Q: The target is eukaryotic translation initiation factor 6 from Trifolium.

Target sequence: MTNHQKQNRAVENEDPKTKQEGNKNGLLLPHTTTPEEWQHIRRSLPDGVVVAPIEEGLTSYGLFIACNDHVALAHADLRWERVFLLIMDKEMDNHLKYLTFDHNQEFKELITDVLGVEVFMPEESCRFYSGSYCALSNRGGLINPSASKKVLDELSEALEVPLVPGTVNRGSIAINPGMTVNDWTAFCGSSTTKAELCVIDRAFKLREP

Starting minibinder sequence: MKVDLAQAIMIAPSSEAFDSVIDQLESGERLLEIPDKDGEITTYPVEDEDVEEVLQHIKDNKRNFDKFNN

Predicted structure:
């Protein structure tokens, strides 16, 4: 049995474009990864592990991936696109809608190629229950507590892991940017409460062999 | 606090449900009635030493519920 630790470290997730995602098959690195970091990571991994950058354009849409070794759940966060467009100008709004369709398909293909898993990209009506609002390990998952029992059951069946509703960082439903988890440990912000840690332990079976 | 109580609060179905549980605690109740999303009510015991922790947990979750769902 591997010893595991839970840490209440303050890691504020400002922008999802800085988070890396990976499983046993592959690793997706943020576009901000320096060439030196990239070479170091590549040398540290077995040759069979695919390492690819997430292109800057993809991270500009606030795309999030919740994945394990068997499945990925991803979506585009269109709210970031709207904020960005208000800064640029109105003509970009129509262009970004077109880019969103192209980038979703391209993103799905990238995840499939790199992580070697089936990718679920829920429709807009399910945006509160997808990549930004879910974290996965091979043993379980934590998901936005606003999800209905029907949604939880459907997602749990599709993802083939049990899903537990809960929050991180003192009531936040932004679970994916708010934590990092594997099969043995979880890292989350220092504002995460004792109650939240107990639910995280349950969700990811961190106290089980 | 117990994990079942912590989770029951996190999944409360409405802003009114959070308000009801706050009112129960502040009135001195220690057997909290909390509805789920199907409307089924379950009773959760709260120890006196946990009351402040539970109250803060409810307020934190209500704040984020109201912010995100309103």
């Amino acid at each position: 049995m591997t010893n595991h630790q839970k840490q209440n470290r303050a890691v504020e997730n400002e922008d999802p474009k800085t988070k890396q995602e990976g499983n046993k098959n592959g690793l997706l690195l943020p576009h901000t990864t320096t060439p030196e970091e990239w070479q170091h990571i590549r040398r540290s991994l077995p040759d069979g592990v695919v390492v690819a950058p997430i292109e800057e354009g993809l991270t500009s849409y606030g795309l999030f991936i919740a994945c394990n070794d068997h499945v990925a759940l991803a979506h585009a966060d269109l709210r970031w696109e709207r904020v960005f467009l208000l800064i640029m100008d109105k003509e970009m709004d129509n262009h970004l809608k077109y880019l969103t369709f192209d980038h979703n398909q391209e993103f799905k293909e990238l995840i499939t190629d790199v992580l070697g898993v089936e990718v679920f990209m829920p429709e807009e009506s399910c945006r509160f229950y997808s990549g930004s609002y879910c974290a996965l390990s091979n043993r379980g998952g934590l998901i936005n507590p606003s999800a209905s029992k029907k949604v939880l059951d459907e997602l749990s069946e599709a993802l083939e892991v049990p899903l537990v509703p809960g929050t991180v960082n003192r009531g936040s439903i932004a679970i994916n940017p708010g934590m990092t988890v594997n099969d043995w440990t979880a890292f989350c912000g220092s504002s995460t409460t004792k109650a939240e840690l107990c639910v995280i332990d349950r969700a990811f079976k961190l106290r089980e062999p | 606090m117990k994990v079942d109580l912590a989770q029951a609060i996190m999944i409360a179905p409405s802003s009114e449900a959070f308000d009801s549980v706050i009112d129960q605690l502040e009135s001195g109740e220690r057997l909290l009635e909390i509805p789920d999303k199907d409307g089924e009510i379950t009773t959760y015991p709260v120890e006196d030493e946990d009351v402040e922790e539970v109250l803060q947990h409810i307020k934190d979750n209500k704040r984020n519920f109201d912010k995100f769902n309103n």

A: All structures and outcomes here are computed predictions, and none has been confirmed by experiment.

Q: What does the first step, binder Val3 to Leu, do?

A: It scores below the starting sequence. Val3, in the binder's first helix, rests against target Cys198, Val199 and Arg202, and with Leu the binder has no reliably predicted placement. Both side chains are hydrophobic, so the longer one may simply fit poorly against this target helix. The starting sequence stays as the parent sequence.

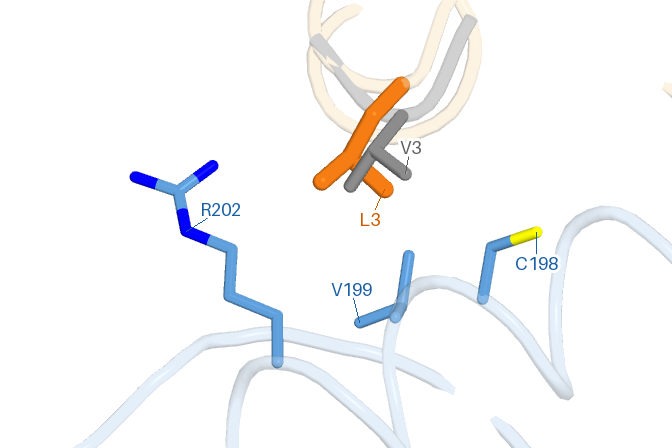
Val3 to Leu near target Cys198, Val199 and Arg202, with the old side chain gray, the new one orange and the target's residues blue. These views use one predicted model apiece and draw its polar contacts as dashes; some don't hold up in repeat predictions, and the text doesn't count them.

Q: What about binder Lys37 to Ile?

A: That scores below the parent sequence and is dropped. From a binder loop, Lys37 hydrogen bonds to the backbone of target Pro145 and lies against Ser146. Ile is shorter and has no side-chain donor, which may be why the docking becomes uncertain.

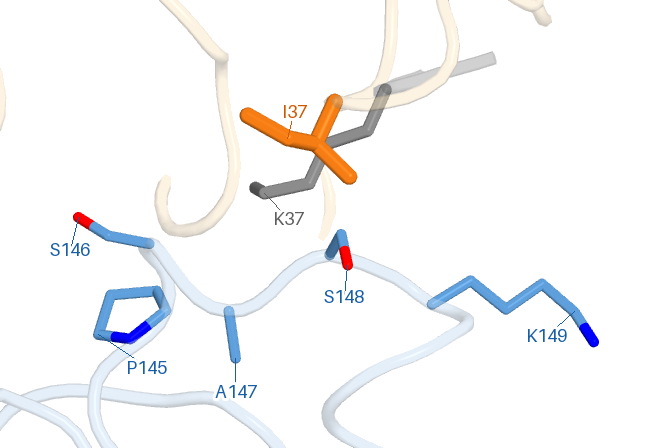
Lys37 to Ile beside target Pro145, Ser146 and Ala147.

Q: And binder Ile11 to Met, Asn61 to Ile and Asn64 to Ser together?

A: This variant scores above the parent sequence and replaces it. Met11, in the first helix, keeps the contact with target Pro165. In the third helix, Ile61 brushes target Thr167 and Gly171 as Asn did, and now Glu196 too. Ser64 still meets target Gly171 and bonds to its backbone, but loses the backbone bond to Arg170.

Elsewhere, binder Met10 gains contact with target Pro145, while binder Lys37 loses its hydrogen bond there. Better nonpolar packing could explain the gain, though this step isolates no substitution.

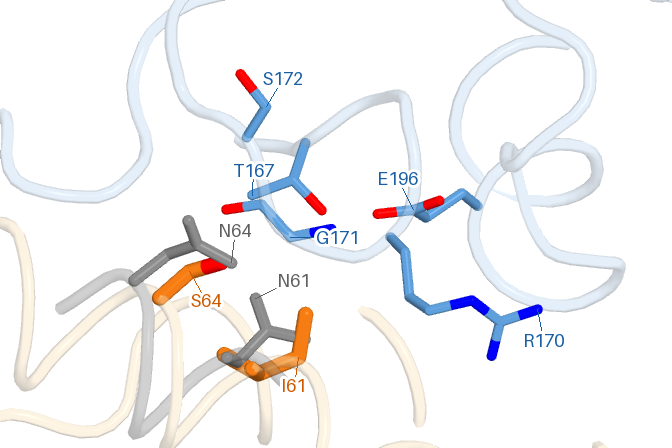
Asn64 to Ser and Asn61 to Ile near target Thr167, Arg170, Gly171 and Glu196.

Q: How do binder Val3 to Tyr, Gln7 to Met, Glu53 to Tyr and His57 to Tyr fare?

A: They score far below the parent sequence, which is kept. No dependable binding arrangement emerges. Met cannot make Gln7's hydrogen bonds to the target's Pro165 backbone and Arg202 side chain. Large rings also replace Val3, His57 against target Ala195, and Glu53, which only grazes target Lys194 and Ala195. Crowding along that target helix is plausible.

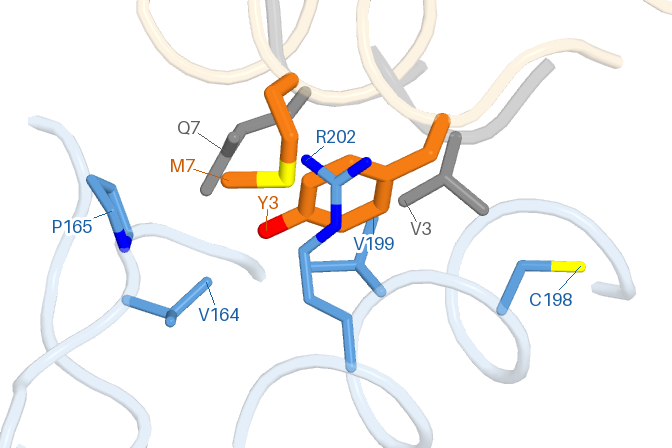
Val3 to Tyr and Gln7 to Met, overlaid on the parent's pose near target Pro165, Val199 and Arg202.

Q: What comes of binder Met10 to Gln, Glu53 to Asp, Ser64 to Lys and Phe68 to Leu?

A: The set scores far below the parent sequence and is discarded. Met10 nestles among target Pro145, Gly166, Glu196 and Val199, a largely nonpolar setting that may not suit an amide. Leu removes the ring that meets target Phe128 and Ile173, and Lys needs more room than Ser beside target Gly171. With the complex unresolved, the blame cannot be divided.

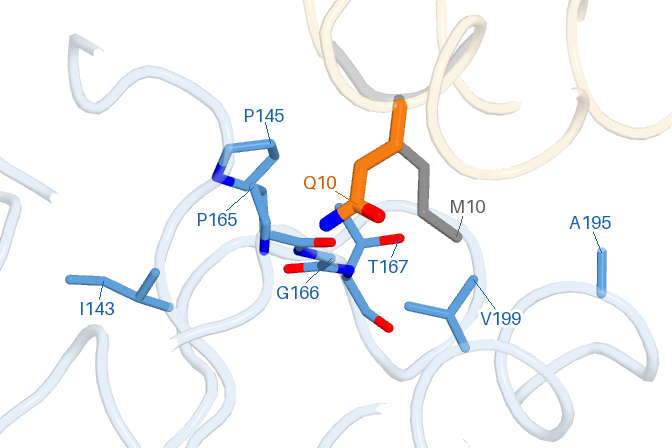
Met10 to Gln, overlaid on the parent's pose near target Pro145, Gly166 and Val199.

Q: What does binder Glu29 to Lys do alone?

A: It scores far below the parent sequence and is not kept. This loop residue makes no lasting contact with the target, yet the variant has no clear placement. The contacts do not explain it, although a charge reversal might disturb the binder's fold or its overall electrostatics.

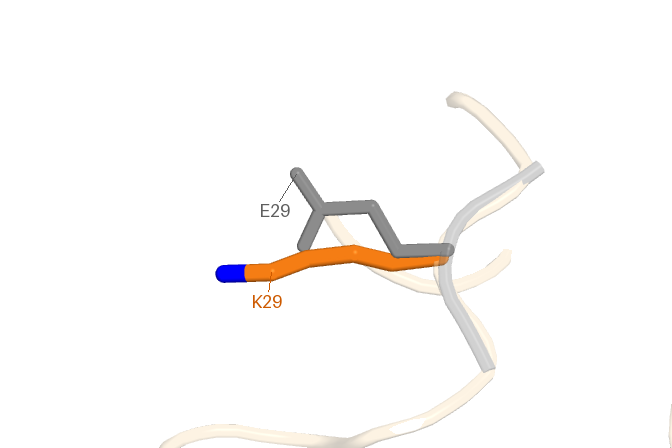
Glu29 to Lys, overlaid on the parent's pose, with no target residue close enough to draw.

Q: Next are binder Ala6 to Glu, Met11 to Trp, Glu53 to Asp and Asp60 to Glu.

A: Scoring far below the parent sequence, they are set aside. Ala6 lightly contacts target Ala195 and Val199, so Glu brings charge toward a nonpolar patch, while Trp adds bulk by target Pro165. Asp60, in the third helix, forms a salt bridge with target Arg170, and Glu keeps the charge but alters its reach. Any of these could unsettle the docking, which is now uncertain.

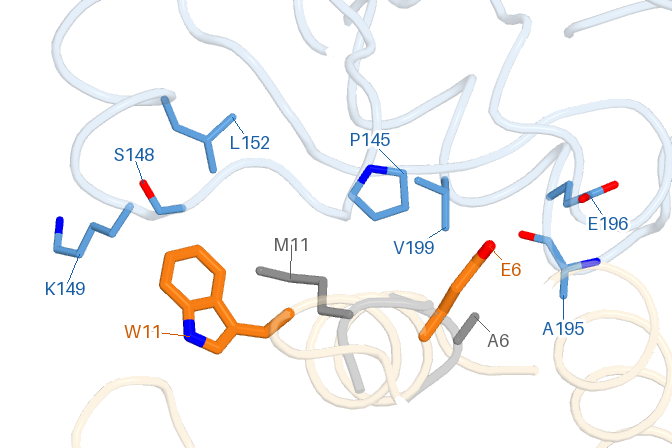
Met11 to Trp and Ala6 to Glu, overlaid on the parent's pose near target Pro145, Ala195 and Val199.

Q: And binder Val3 to Glu, Met10 to Thr and Asp60 to Glu?

A: The parent sequence stays, as this variant scores far below it. Val3 and Met10 both lean on target Val199, and swapping them for a charged residue and a short polar one probably weakens the hydrophobic face of the first helix. The bridge to target Arg170 may also suffer, but the model is too unsure to show new contacts.

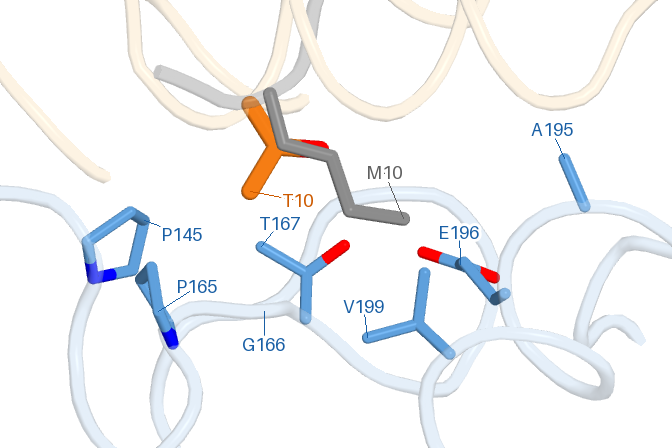
Met10 to Thr near target Pro145, Gly166, Glu196 and Val199.

Q: What happens with binder Asp4 to Leu?

A: It scores far below the parent sequence and is rejected. Asp4, in the first helix, forms a salt bridge with target Arg202. Leu cannot pair with that charge, and the binder no longer docks convincingly. As a lone substitution, it suggests that the acid matters here.

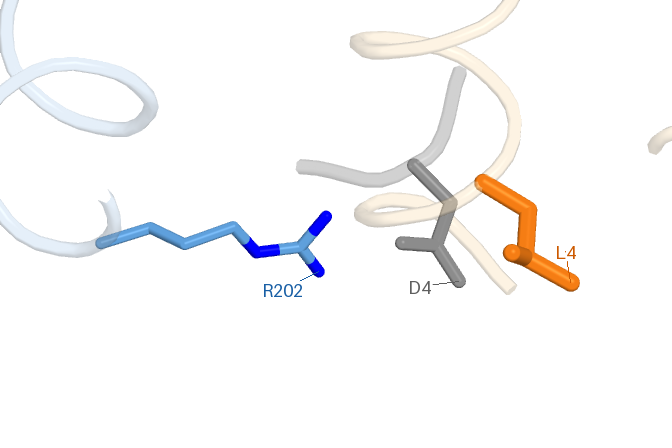
Asp4 to Leu, overlaid on the parent's pose beside target Arg202.

Q: How about binder Gln7 to Lys, Ile61 to Met and Ser64 to Leu?

A: Together they score far below the parent sequence, so none is retained. Lys puts a positive charge where Gln7 bonds to target Arg202, and Leu lacks the hydroxyl Ser64 can offer the target's Gly171 backbone. Ile61 has only glancing contacts. Repulsion and a lost hydrogen bond are reasonable guesses, with no trustworthy complex to check them against.

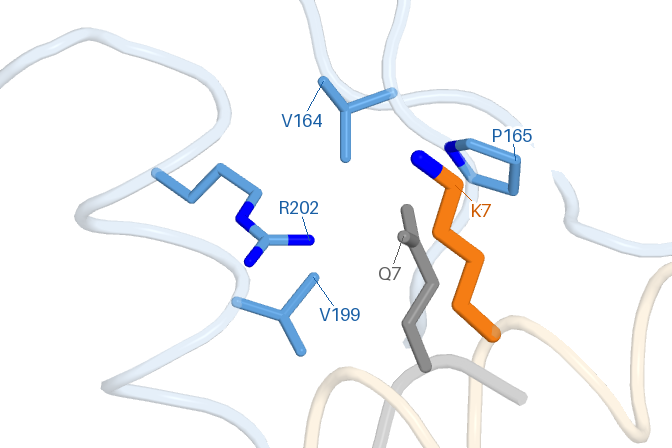
Gln7 to Lys, overlaid on the parent's pose near target Pro165, Val199 and Arg202.

Q: What does binder Ser64 to Asn do?

A: It scores above the parent sequence and is carried forward. Asn still lies against target Gly171, but its hydrogen bond goes to the backbone of Arg170 instead of Gly171. The longer amide may reach this loop more comfortably. Since this restores the starting residue, the third step's gain probably comes from Met11, Ile61 or both.

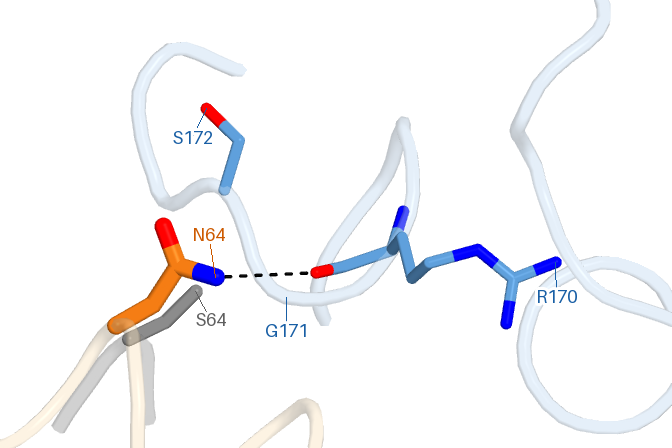
Ser64 to Asn beside target Arg170, Gly171 and Ser172.

Q: And binder Lys37 to Tyr, Glu53 to Lys, Asp60 to Gly and Phe68 to Val?

A: These score far below the parent sequence, which stands. Gly removes the salt bridge to target Arg170 and tends to weaken helices, and Val is much smaller than the ring against target Phe128 and Ile173. Tyr changes the shape presented to target Ser146 and Ala147, and Lys53 brings like charge near target Lys194. The binder's position is left undefined, with several possible causes.

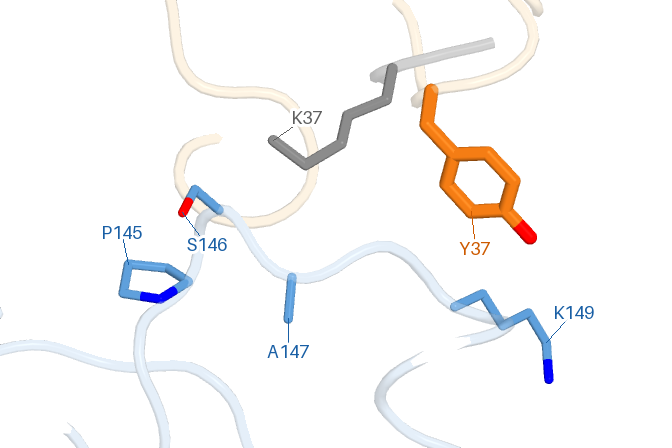
Lys37 to Tyr, overlaid on the parent's pose near target Pro145, Ser146 and Ala147.

Q: What about binder Gln7 to Val, Ala12 to Leu, Ile22 to Leu and Asn64 to Ser?

A: The combination scores above the parent sequence and takes its place. Val7 gives up Gln's hydrogen bonds to target Pro165 and Arg202, keeps nonpolar contact with Pro165 and adds Val199. Ser64 bonds to the target's Gly171 backbone again, and binder Met1 eases away from target Ala195. Positions 12, in a loop, and 22, in the second helix, have no lasting target contact before or after.

Ser64 is the less favored residue when compared alone, so the gain likely lies elsewhere. Val7 extending the hydrophobic face is one explanation, but the leucines could help through the binder's fold.

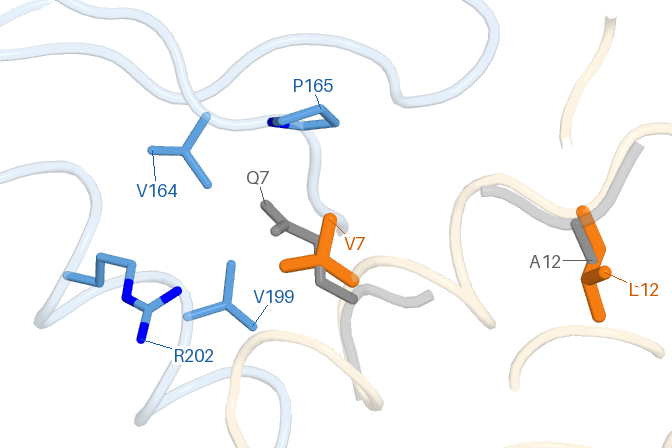
Gln7 to Val and Ala12 to Leu, with target Val164, Pro165, Val199 and Arg202.

Q: How do binder Asp4 to Arg, Val7 to Ile, Met10 to Leu and Asp60 to Glu do?

A: They score far below the parent sequence and go no further. Arg4 faces target Arg202 with like charge in place of a salt bridge. Ile7 and Leu10 stay hydrophobic but change shape around target Val199, and Glu60 lengthens the partner of target Arg170. The docking is unreliable; repulsion is a natural suspect, though it is not isolated.

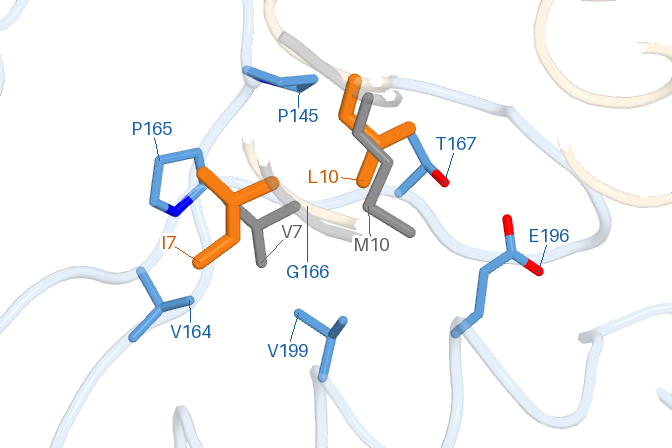
Met10 to Leu and Val7 to Ile, overlaid on the parent's pose near target Pro145, Pro165 and Val199.

Q: And binder Met1 to Phe, Val7 to Asp, Asp60 to Glu and Phe68 to Val?

A: This set scores far below the parent sequence and is not adopted. Met1 only skims target Ala195, but Asp7 puts charge between target Pro165 and Val199, and Val68 offers less surface to target Phe128 and Ile173. Losing nonpolar contact in both helices may be why no stable placement is predicted.

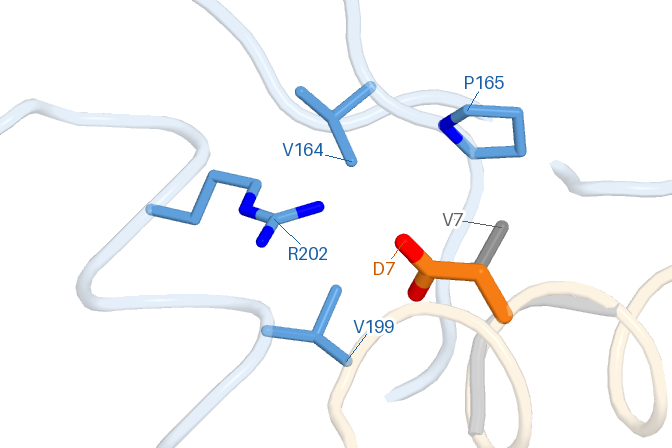
Val7 to Asp, overlaid on the parent's pose near target Pro165, Val199 and Arg202.

Q: What follows from binder Met11 to Tyr, Glu53 to Gln and Ser64 to His?

A: The variant scores far below the parent sequence, leaving it in place. Rigid rings replace flexible Met11 against target Pro165 and small Ser64 against target Gly171, while Gln neutralizes a peripheral acid. The rings may be hard to accommodate so near the target backbone, though the predicted complex is too doubtful to tell.

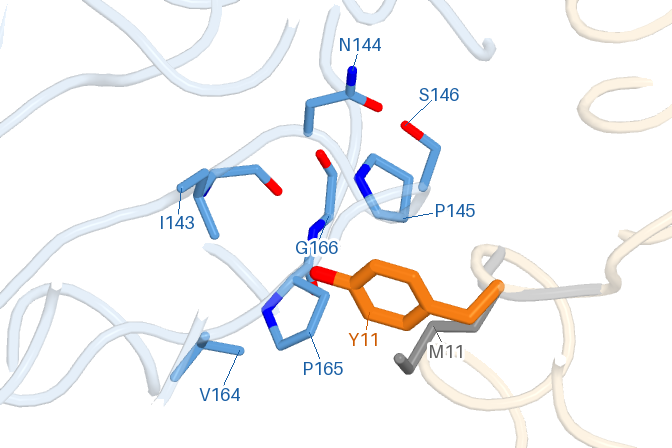
Met11 to Tyr, overlaid on the parent's pose near target Pro145, Pro165 and Gly166.

Q: What does binder His57 to Tyr do on its own?

A: It scores far below the parent sequence and is dropped. His57, in the third helix, sits against target Ala195, and with Tyr the binder's placement becomes uncertain. The larger ring may not fit, or histidine's polar nitrogens may matter. This substitution could also have contributed to the fourth step's result.

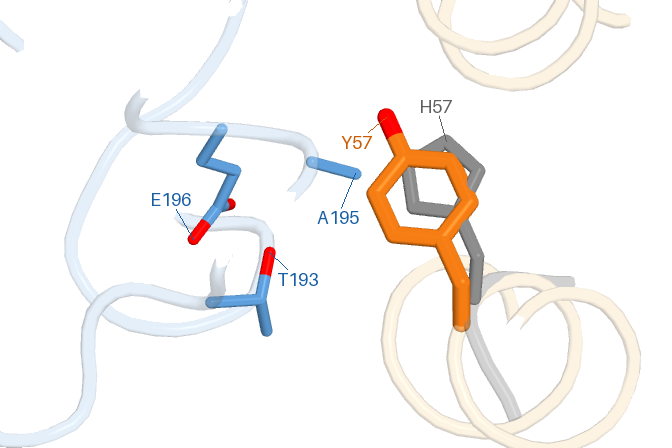
His57 to Tyr beside target Thr193, Ala195 and Glu196.

Q: And binder Val3 to Thr, Met10 to Phe, Met11 to Phe and Asp60 to Glu?

A: They score far below the parent sequence and are not kept. Thr adds a hydroxyl against target Cys198 and Val199, and the rings may not mold around target Pro145 and Pro165 as the methionines do. No convincing complex results. Glu60 again appears in a variant that falls, but never alone, so its own effect is unknown.

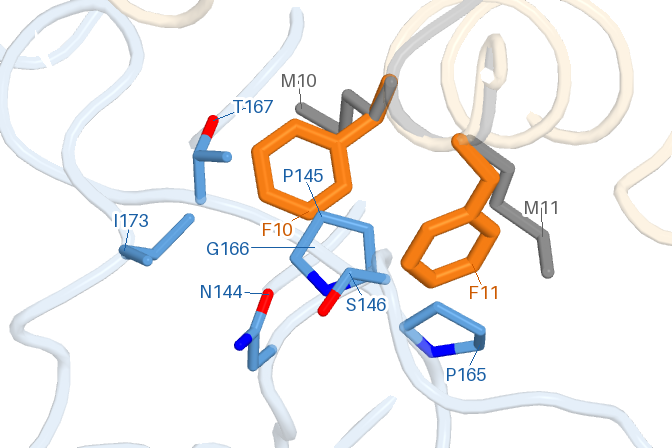
Met10 to Phe and Met11 to Phe, overlaid on the parent's pose near target Pro145, Pro165 and Gly166.

Q: Which design comes out best overall?

A: The one from the thirteenth step, which scores far above the start and has a confidently predicted interface. It carries Gln7 to Val, Ile11 to Met, Ala12 to Leu, Ile22 to Leu, Asn61 to Ile and Asn64 to Ser.

Final sequence: MKVDLAVAIMMLPSSEAFDSVLDQLESGERLLEIPDKDGEITTYPVEDEDVEEVLQHIKDIKRSFDKFNN

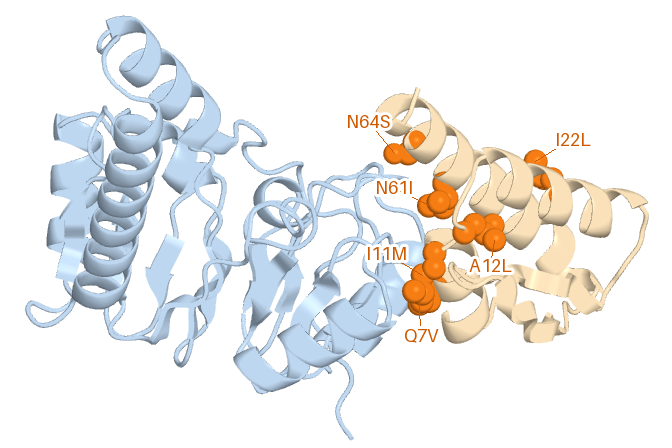
The final complex, with the target pale blue, the binder pale orange and side chains that differ from the start as orange spheres.

Q: What does this target want from a binder?

A: The predictions favor a first helix with compact hydrophobic residues, Val3 and Val7, against target Val199 and its surroundings, and flexible Met10 and Met11 against target Pro145 and Pro165. Acids meet the target's arginines, binder Asp4 with Arg202 and binder Asp60 with Arg170. Binder Lys37 bonds to the target's Pro145 backbone, His57 covers target Ala195, and Phe68 meets target Phe128 and Ile173. Binder position 64 suits a small hydrogen-bonding side chain for the target loop at Arg170 and Gly171, with Asn ahead in the only direct comparison.

Single substitutions argue against Leu at binder position 3 or 4, Ile at 37, Tyr at 57 and, despite its lack of contacts, Lys at 29. More tentatively, since the evidence comes from combinations, the predictions disfavor charge or bulky rings on the first helix's hydrophobic face, large residues at 64, smaller ones at 68 and replacing Asp60.